Engineer: The target is a DUF2958 domain-containing protein: MKLLPKKTREELPPLYSQDGKGGKQVAYVKLFTPDSNFTYWITEGGPIQDEQGKVVDFHLFALVEGFTRELGYVSLNELEEVLGPMGLPIERDLYWKPKTLAEIAPELFKDE

The starting design is an 82-residue minibinder: SEVKQKVRALFVKKALALFTLSKDKNATVEQFLDVIAEFEKIANELIAQDPDNAKKLKTRRDAFVRSAFRILLNYIAKQAQQ

A model of the two together, with the target as the first chain:
């Protein structure tokens, strides 16, 4: 099973399209580690192309929870290679309903 | 806006540069740091052109820098394994 199917990638807002929205940014996809405590709430995604125009990766903007909650850019190639401590890959939450970042992590956006 | 488009182009270009370095067996820590430093310099110049959105653009700048250092640290760890 693909972590981020083509339809899901196409439905994500393009990279940088929610910049300026702060806590009003919407996370349309949730990824998680089933055998540890990492969560990725994905707000944007887009292809990365080399000088010849070949797609070499797909980058995501996300709120990432591990030891802390921080905004970051994440490589889909990297995520597809991650295995947790029990050898389990990252999974996509198939029941996720879109939420704003402020709904997920209000402490990060309380000054807005 | 013109600044927003330039910021997007900067992020894509530097993401590609970091990806390329991460696949180069002979890349050095200095090369990653140079990409990160150039990213910060250009990002700060663009942010200065759009003061009304500076806080939000700085958030995106910082998010990219954190991700760039994570890529560098993963590269260092892989090199240590040989």
């Amino acid at each position: 099973m693909k972590l981020l199917p083509k339809k899901t990638r196409e439905e994500l807002p393009p990279l940088y399209s929610q910049d300026g929205k702060g806590g009003k940014q919407v996370a349309y996809v949730k990824l998680f580690t089933p055998d540890s405590n990492f969560t990725y709430w994905i707000t944007e995604g887009g292809p990365i192309q080399d000088e010849q125009g070949k797609v070499v990766d797909f980058h995501l903007f996300a709120l990432v929870e591990g030891f802390t909650r921080e905004l970051g850019y994440v490589s889909l190639n990297e995520l597809e290679e991650v295995l947790g401590p029990m050898g389990l890959p990252i999974e996509r939450d198939l029941y996720w309903k879109p939420k704003t970042l402020a709904e997920i992590a209000p402490e990060l956006f309380k000054d807005e | 806006s013109e600044v927003k488009q330039k910021v997007r182009a900067l992020f894509v270009k530097k993401a590609l540069a970091l990806f390329t370095l991460s696949k180069d067996k002979n890349a050095t820590v200095e090369q990653f740091l140079d990409v990160i430093a150039e990213f910060e310099k250009i990002a700060n110049e663009l942010i200065a052109q759009d003061p009304d959105n500076a806080k939000k653009l700085k958030t995106r700048r910082d998010a990219f820098v954190r991700s760039a250092f994570r890529i560098l640290l993963n590269y260092i760890a892989k090199q240590a394994q040989q």

Where do they meet?

Analyst: Binder helices 1 and 3 lie against target strands carrying Glu44, Phe61, Glu70 and Tyr73, loops carrying Tyr16, Asp19 and Asp50, and a helix carrying Glu78 and Glu81. The site mixes aromatic rings with acidic groups. All structures and binding effects here are computed, not measured.

Engineer: What does the first round, Arg66 to Val, do?

Analyst: Arg66, on helix 3, forms a salt bridge with target Glu70 and a hydrogen bond to the target's Leu71 backbone. With valine, computed binding goes down. No reliable pose emerges, but valine has neither the charge nor the donor groups for those bonds.

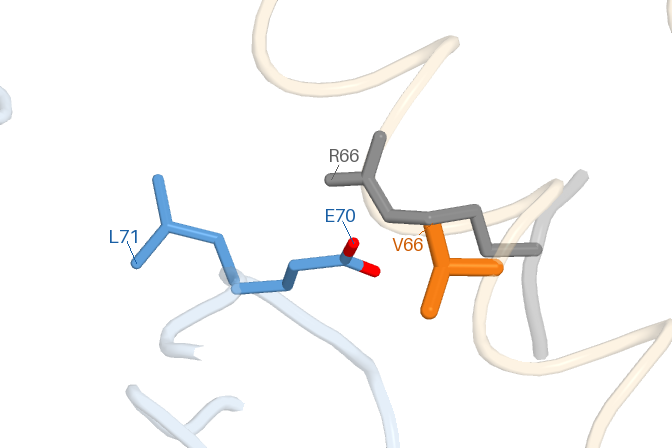
Arg66 to Val near target Glu70 and Leu71, with the old side chain gray, the new one orange and target residues blue. Throughout, dashed lines are the polar contacts of just the one model drawn; only those that persist from model to model count as bonds in the text.

Engineer: And Arg60 to Phe?

Analyst: From helix 3, Arg60 rests against target Asp19 and Phe61, hydrogen-bonds to Gln25 and Tyr73, and pairs with Glu44. Predicted affinity is far lower. The binder cannot be placed with confidence, probably because a nonpolar ring cannot sustain that polar network.

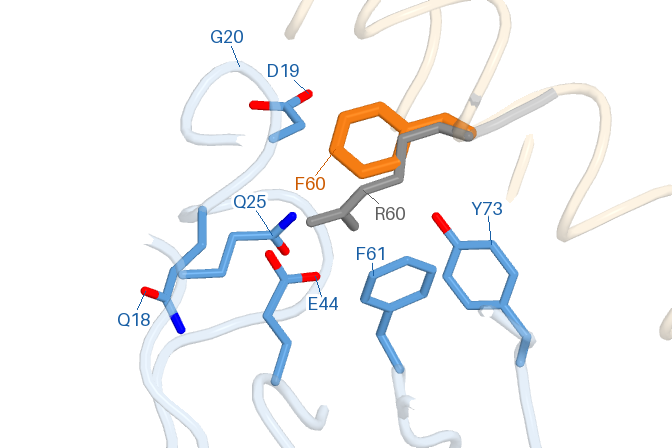
Arg60 to Phe, laid onto the earlier design's pose, with target Asp19, Gln25, Glu44, Phe61 and Tyr73.

Engineer: What about Val12 to Ile?

Analyst: Val12, on helix 1, only grazes target Tyr16. Predicted affinity is about the same. Isoleucine finds no lasting contact, so its extra carbon seems to add nothing.

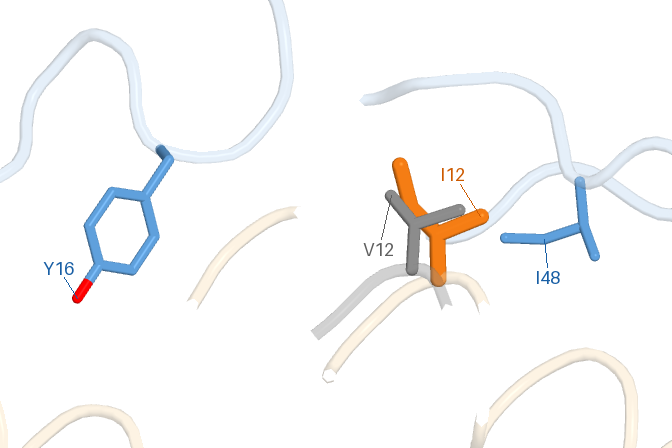
Val12 to Ile near target Tyr16 and Ile48.

Engineer: How does Arg66 to Met fare?

Analyst: This again replaces the arginine bonded to target Glu70 and Leu71. Predicted affinity decreases, and the pose is uncertain. Since both valine and the longer methionine fall short, arginine's charged tip probably matters.

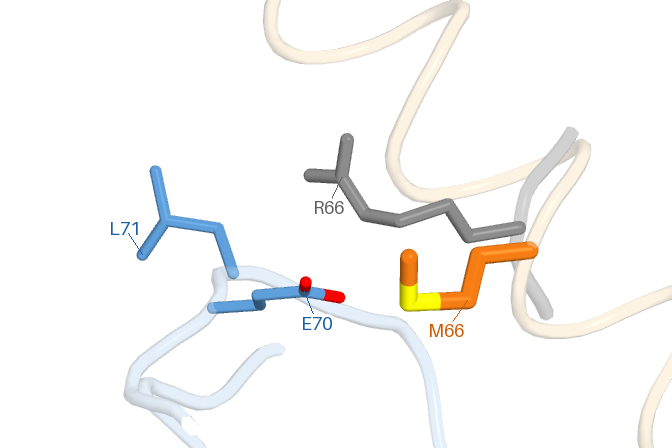
Arg66 to Met beside target Glu70 and Leu71.

Engineer: And Val12 to Asp?

Analyst: In place of valine's faint touch on target Tyr16, aspartate makes computed binding go up sharply. It lies against Tyr16 and hydrogen-bonds to it. Neither valine nor isoleucine can offer that bond, which likely explains the gain. This becomes the working design.

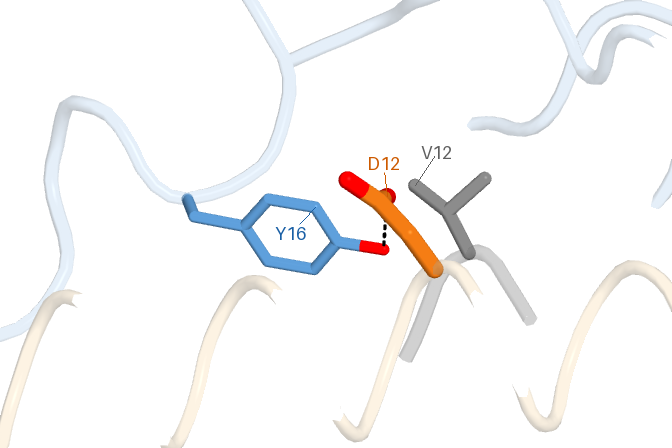
Val12 to Asp beside target Tyr16.

Engineer: With Asp12 in place, what does Phe11 to Ala do?

Analyst: Phe11, on helix 1, sits against target Tyr16 and Tyr73. Predicted affinity is lower with alanine, which just brushes Tyr16. Binder Lys56, Arg60 and Ala63 also lose contacts, suggesting that the ring helps seat both helices.

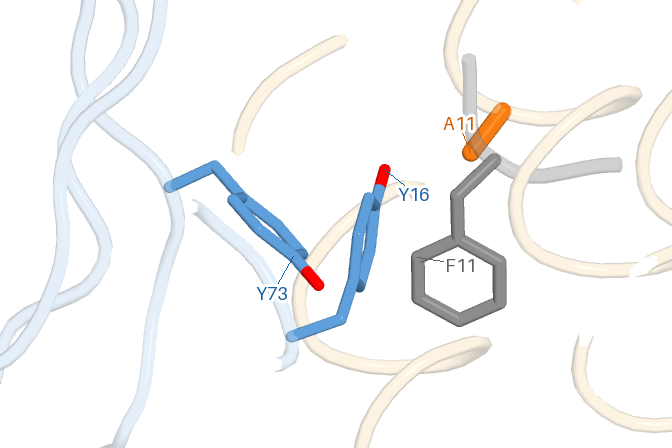
Phe11 to Ala with target Tyr16 and Tyr73.

Engineer: What about Lys4 to His?

Analyst: In the working design, Lys4 on helix 1 hardly reaches target Asp19. Computed binding is essentially unchanged. Histidine's contact is just as faint, so the position appears peripheral, and lysine stays.

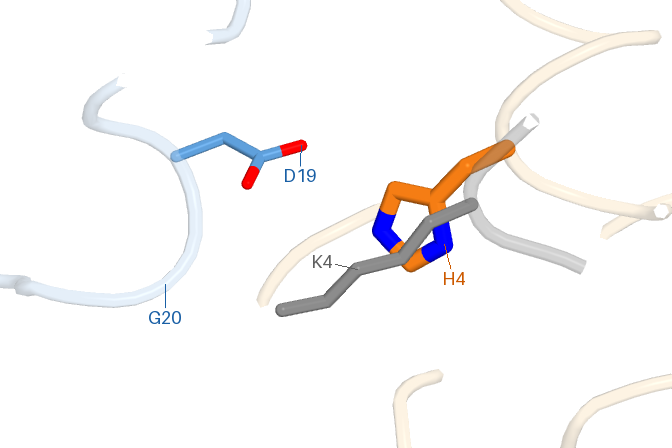
Lys4 to His near target Asp19 and Gly20.

Engineer: And Arg70 to Lys?

Analyst: Arg70, on helix 3, hydrogen-bonds to the target's Tyr73 backbone and forms a salt bridge with its Glu78. Predicted affinity holds about level. Lysine keeps no steady contact, so the contacts do not explain this result. The working design retains arginine.

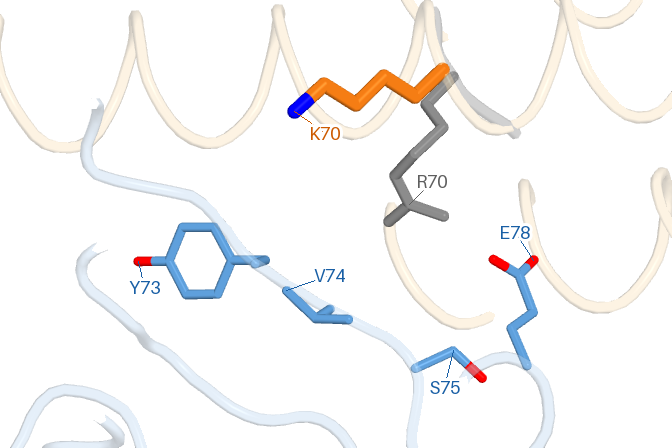
Arg70 to Lys with target Tyr73, Val74, Ser75 and Glu78.

Engineer: What happens with Leu16 to Asp?

Analyst: Leu16, on helix 1, lies across target Ile48, Gln49 and Asp50. Predicted affinity decreases steeply. Aspartate only skims target Ile48, Val56 and His59, and other contacts shift, with binder Phe19 moving from target Val56 to Ser75. Lost nonpolar packing and repulsion from target Asp50 are plausible causes.

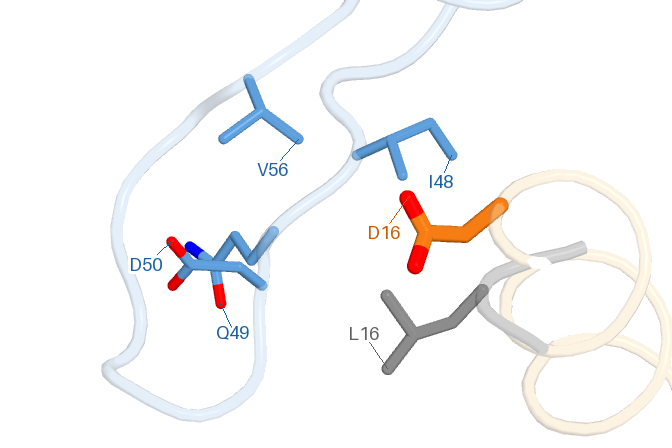
Leu16 to Asp near target Ile48, Gln49, Asp50 and Val56.

Engineer: And Arg60 to Val?

Analyst: This removes the arginine linking target Gln25, Glu44 and Tyr73. Computed binding goes down a long way, with no dependable pose. Small and large nonpolar replacements both suffer, which points to a need for arginine's charge and hydrogen bonds.

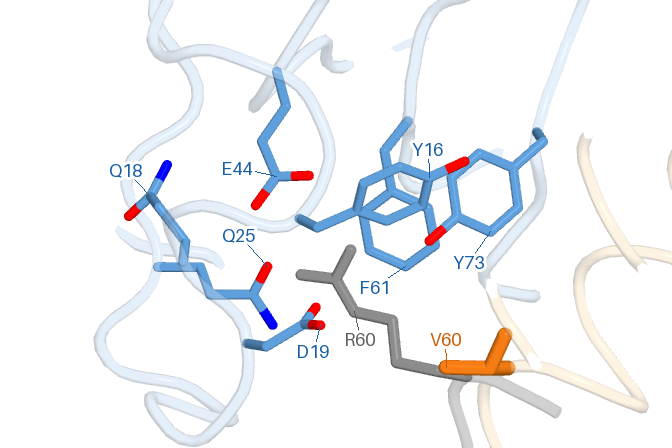
Arg60 to Val among target Asp19, Gln25, Glu44, Phe61 and Tyr73.

Engineer: How about Phe64 to Glu?

Analyst: Phe64, on helix 3, leans on target Tyr73. The edit leaves predicted affinity much lower. Glutamate still touches Tyr73, but binder Phe11 loses that ring, while binder Lys56 and Arg70 lose their bonds to target Gly20 and Glu78. A charge inside this aromatic cluster probably unsettles the wider interface.

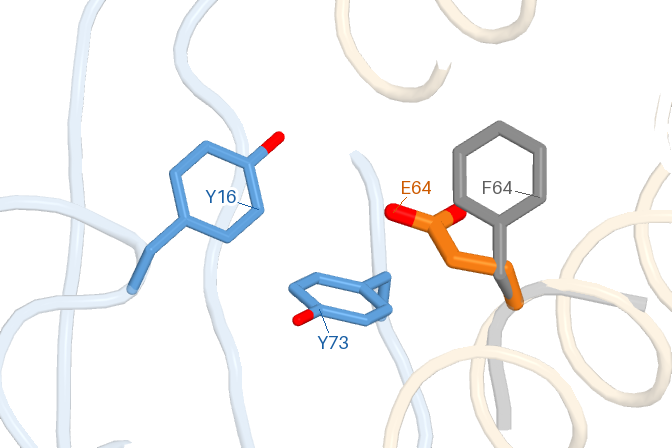
Phe64 to Glu with target Tyr16 and Tyr73.

Engineer: What does Leu16 to Lys give?

Analyst: Leucine covers target Ile48, Gln49 and Asp50, and with lysine predicted affinity decreases. The new side chain lies against target Asp50 and Glu51, leaving Ile48. A positive charge costs less than a negative one, as might be expected near acids, but neither seems to replace leucine's packing.

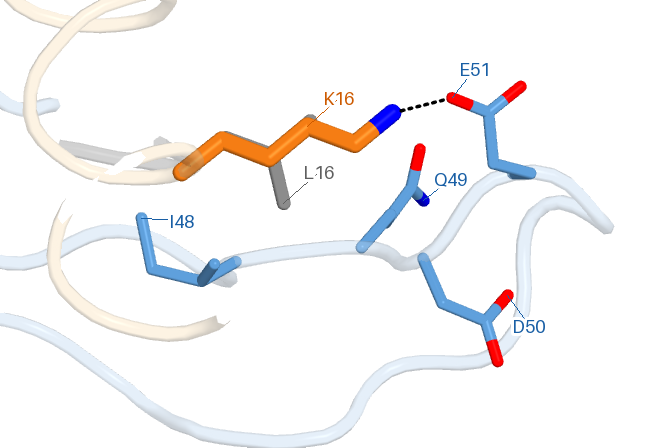
Leu16 to Lys near target Ile48, Gln49, Asp50 and Glu51.

Engineer: And Ser67 to Thr?

Analyst: Ser67, on helix 3, fits against target Tyr73 and hydrogen-bonds to its backbone. Computed binding goes down. Threonine keeps both interactions, so the contacts offer no explanation, though its extra methyl group may be awkward to fit.

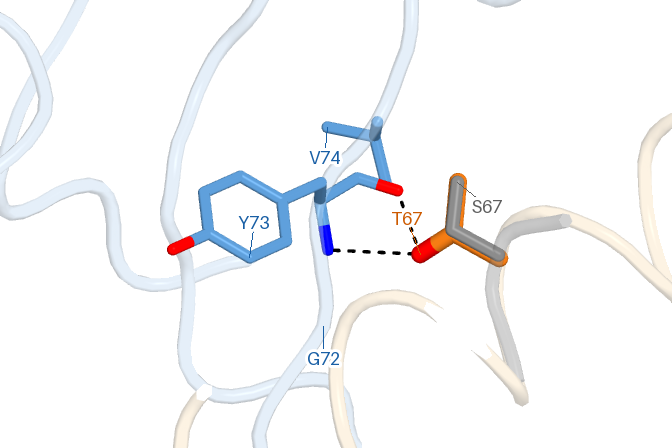
Ser67 to Thr beside target Gly72, Tyr73 and Val74.

Engineer: What about Asn74 to Arg?

Analyst: Binder Asn74, on helix 3, makes only glancing contact with target Glu78. There is no clear change in predicted affinity. Arginine rests on Glu78 and forms a salt bridge with target Glu81, perhaps too exposed to water to add much. The edit is not kept.

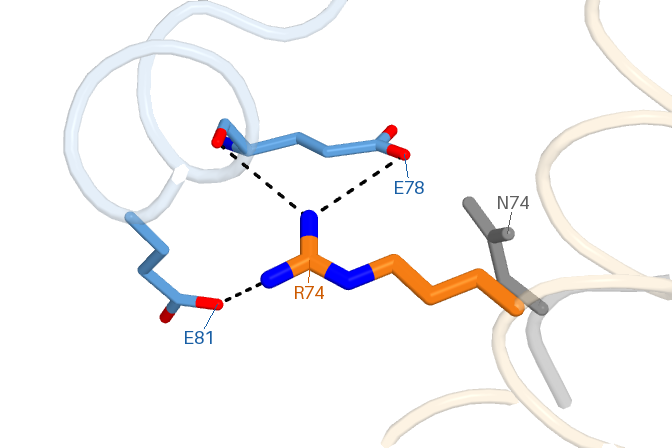
Asn74 to Arg with target Glu78 and Glu81.

Engineer: How does Lys56 to Ser fare?

Analyst: Lys56, on helix 3, touches target Gly20 and hydrogen-bonds to its backbone. Predicted affinity is far higher with serine, which keeps a bond to that backbone and adds one to target Asp19. A short hydroxyl side chain may suit this loop better than a long, flexible one. Ser56 joins Asp12 in the working design.

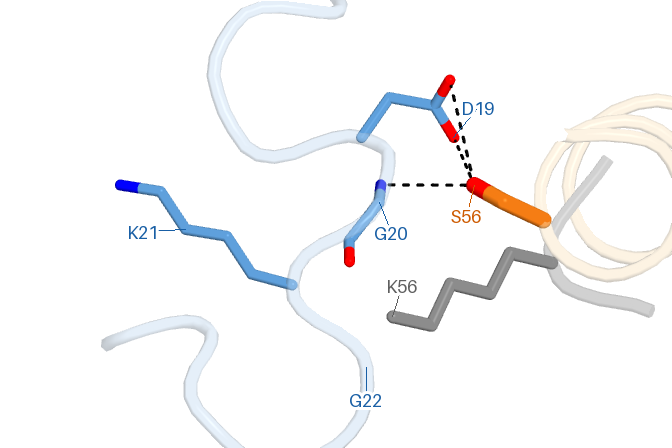
Lys56 to Ser beside target Asp19, Gly20, Lys21 and Gly22.

Engineer: And Arg8 to Tyr?

Analyst: Arg8, on helix 1, lies against target Tyr16. Predicted affinity increases. Tyrosine keeps that contact and also touches and hydrogen-bonds to target Asp19, while binder Asp12 settles against Tyr16. The ring and hydroxyl likely let one residue engage two parts of the loop. This edit is kept.

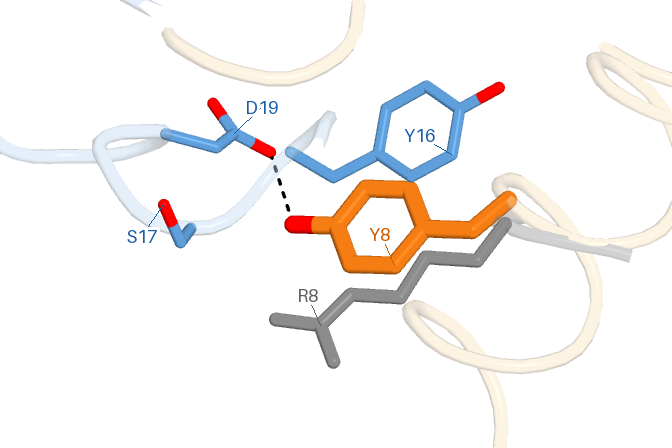
Arg8 to Tyr with target Tyr16, Ser17 and Asp19.

Engineer: Which design ranks highest overall?

Analyst: The one combining Val12 to Asp, Lys56 to Ser and Arg8 to Tyr, with predicted affinity far higher than at the start: SEVKQKVYALFDKKALALFTLSKDKNATVEQFLDVIAEFEKIANELIAQDPDNAKSLKTRRDAFVRSAFRILLNYIAKQAQQ

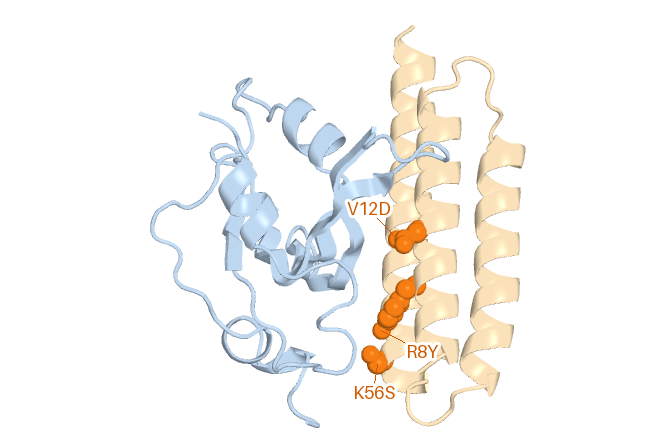
The final complex, with the target pale blue, the binder pale orange and side chains that differ from the start as orange spheres.

Engineer: So what does this target want from a binder?

Analyst: The predictions favor arginine at binder positions 60 and 66, facing target Glu44 and Glu70. They favor aromatic rings at 11 and 64 and a small serine at 67 around target Tyr73, with a nonpolar leucine at 16. Along the target loop from Tyr16 to Gly20, they favor hydrogen-bonding side chains: binder Tyr8, Asp12 and Ser56. The replacements tried at binder positions 4, 70 and 74 make little difference.

They disfavor nonpolar replacements at 60 or 66, either charge at 16, an acid at 64, loss of the ring at 11 and branching at 67. Although the site is acidic, the gains in computed binding come from adding an acid and replacing two basic residues, so well-placed hydrogen bonds appear to matter more than overall positive charge.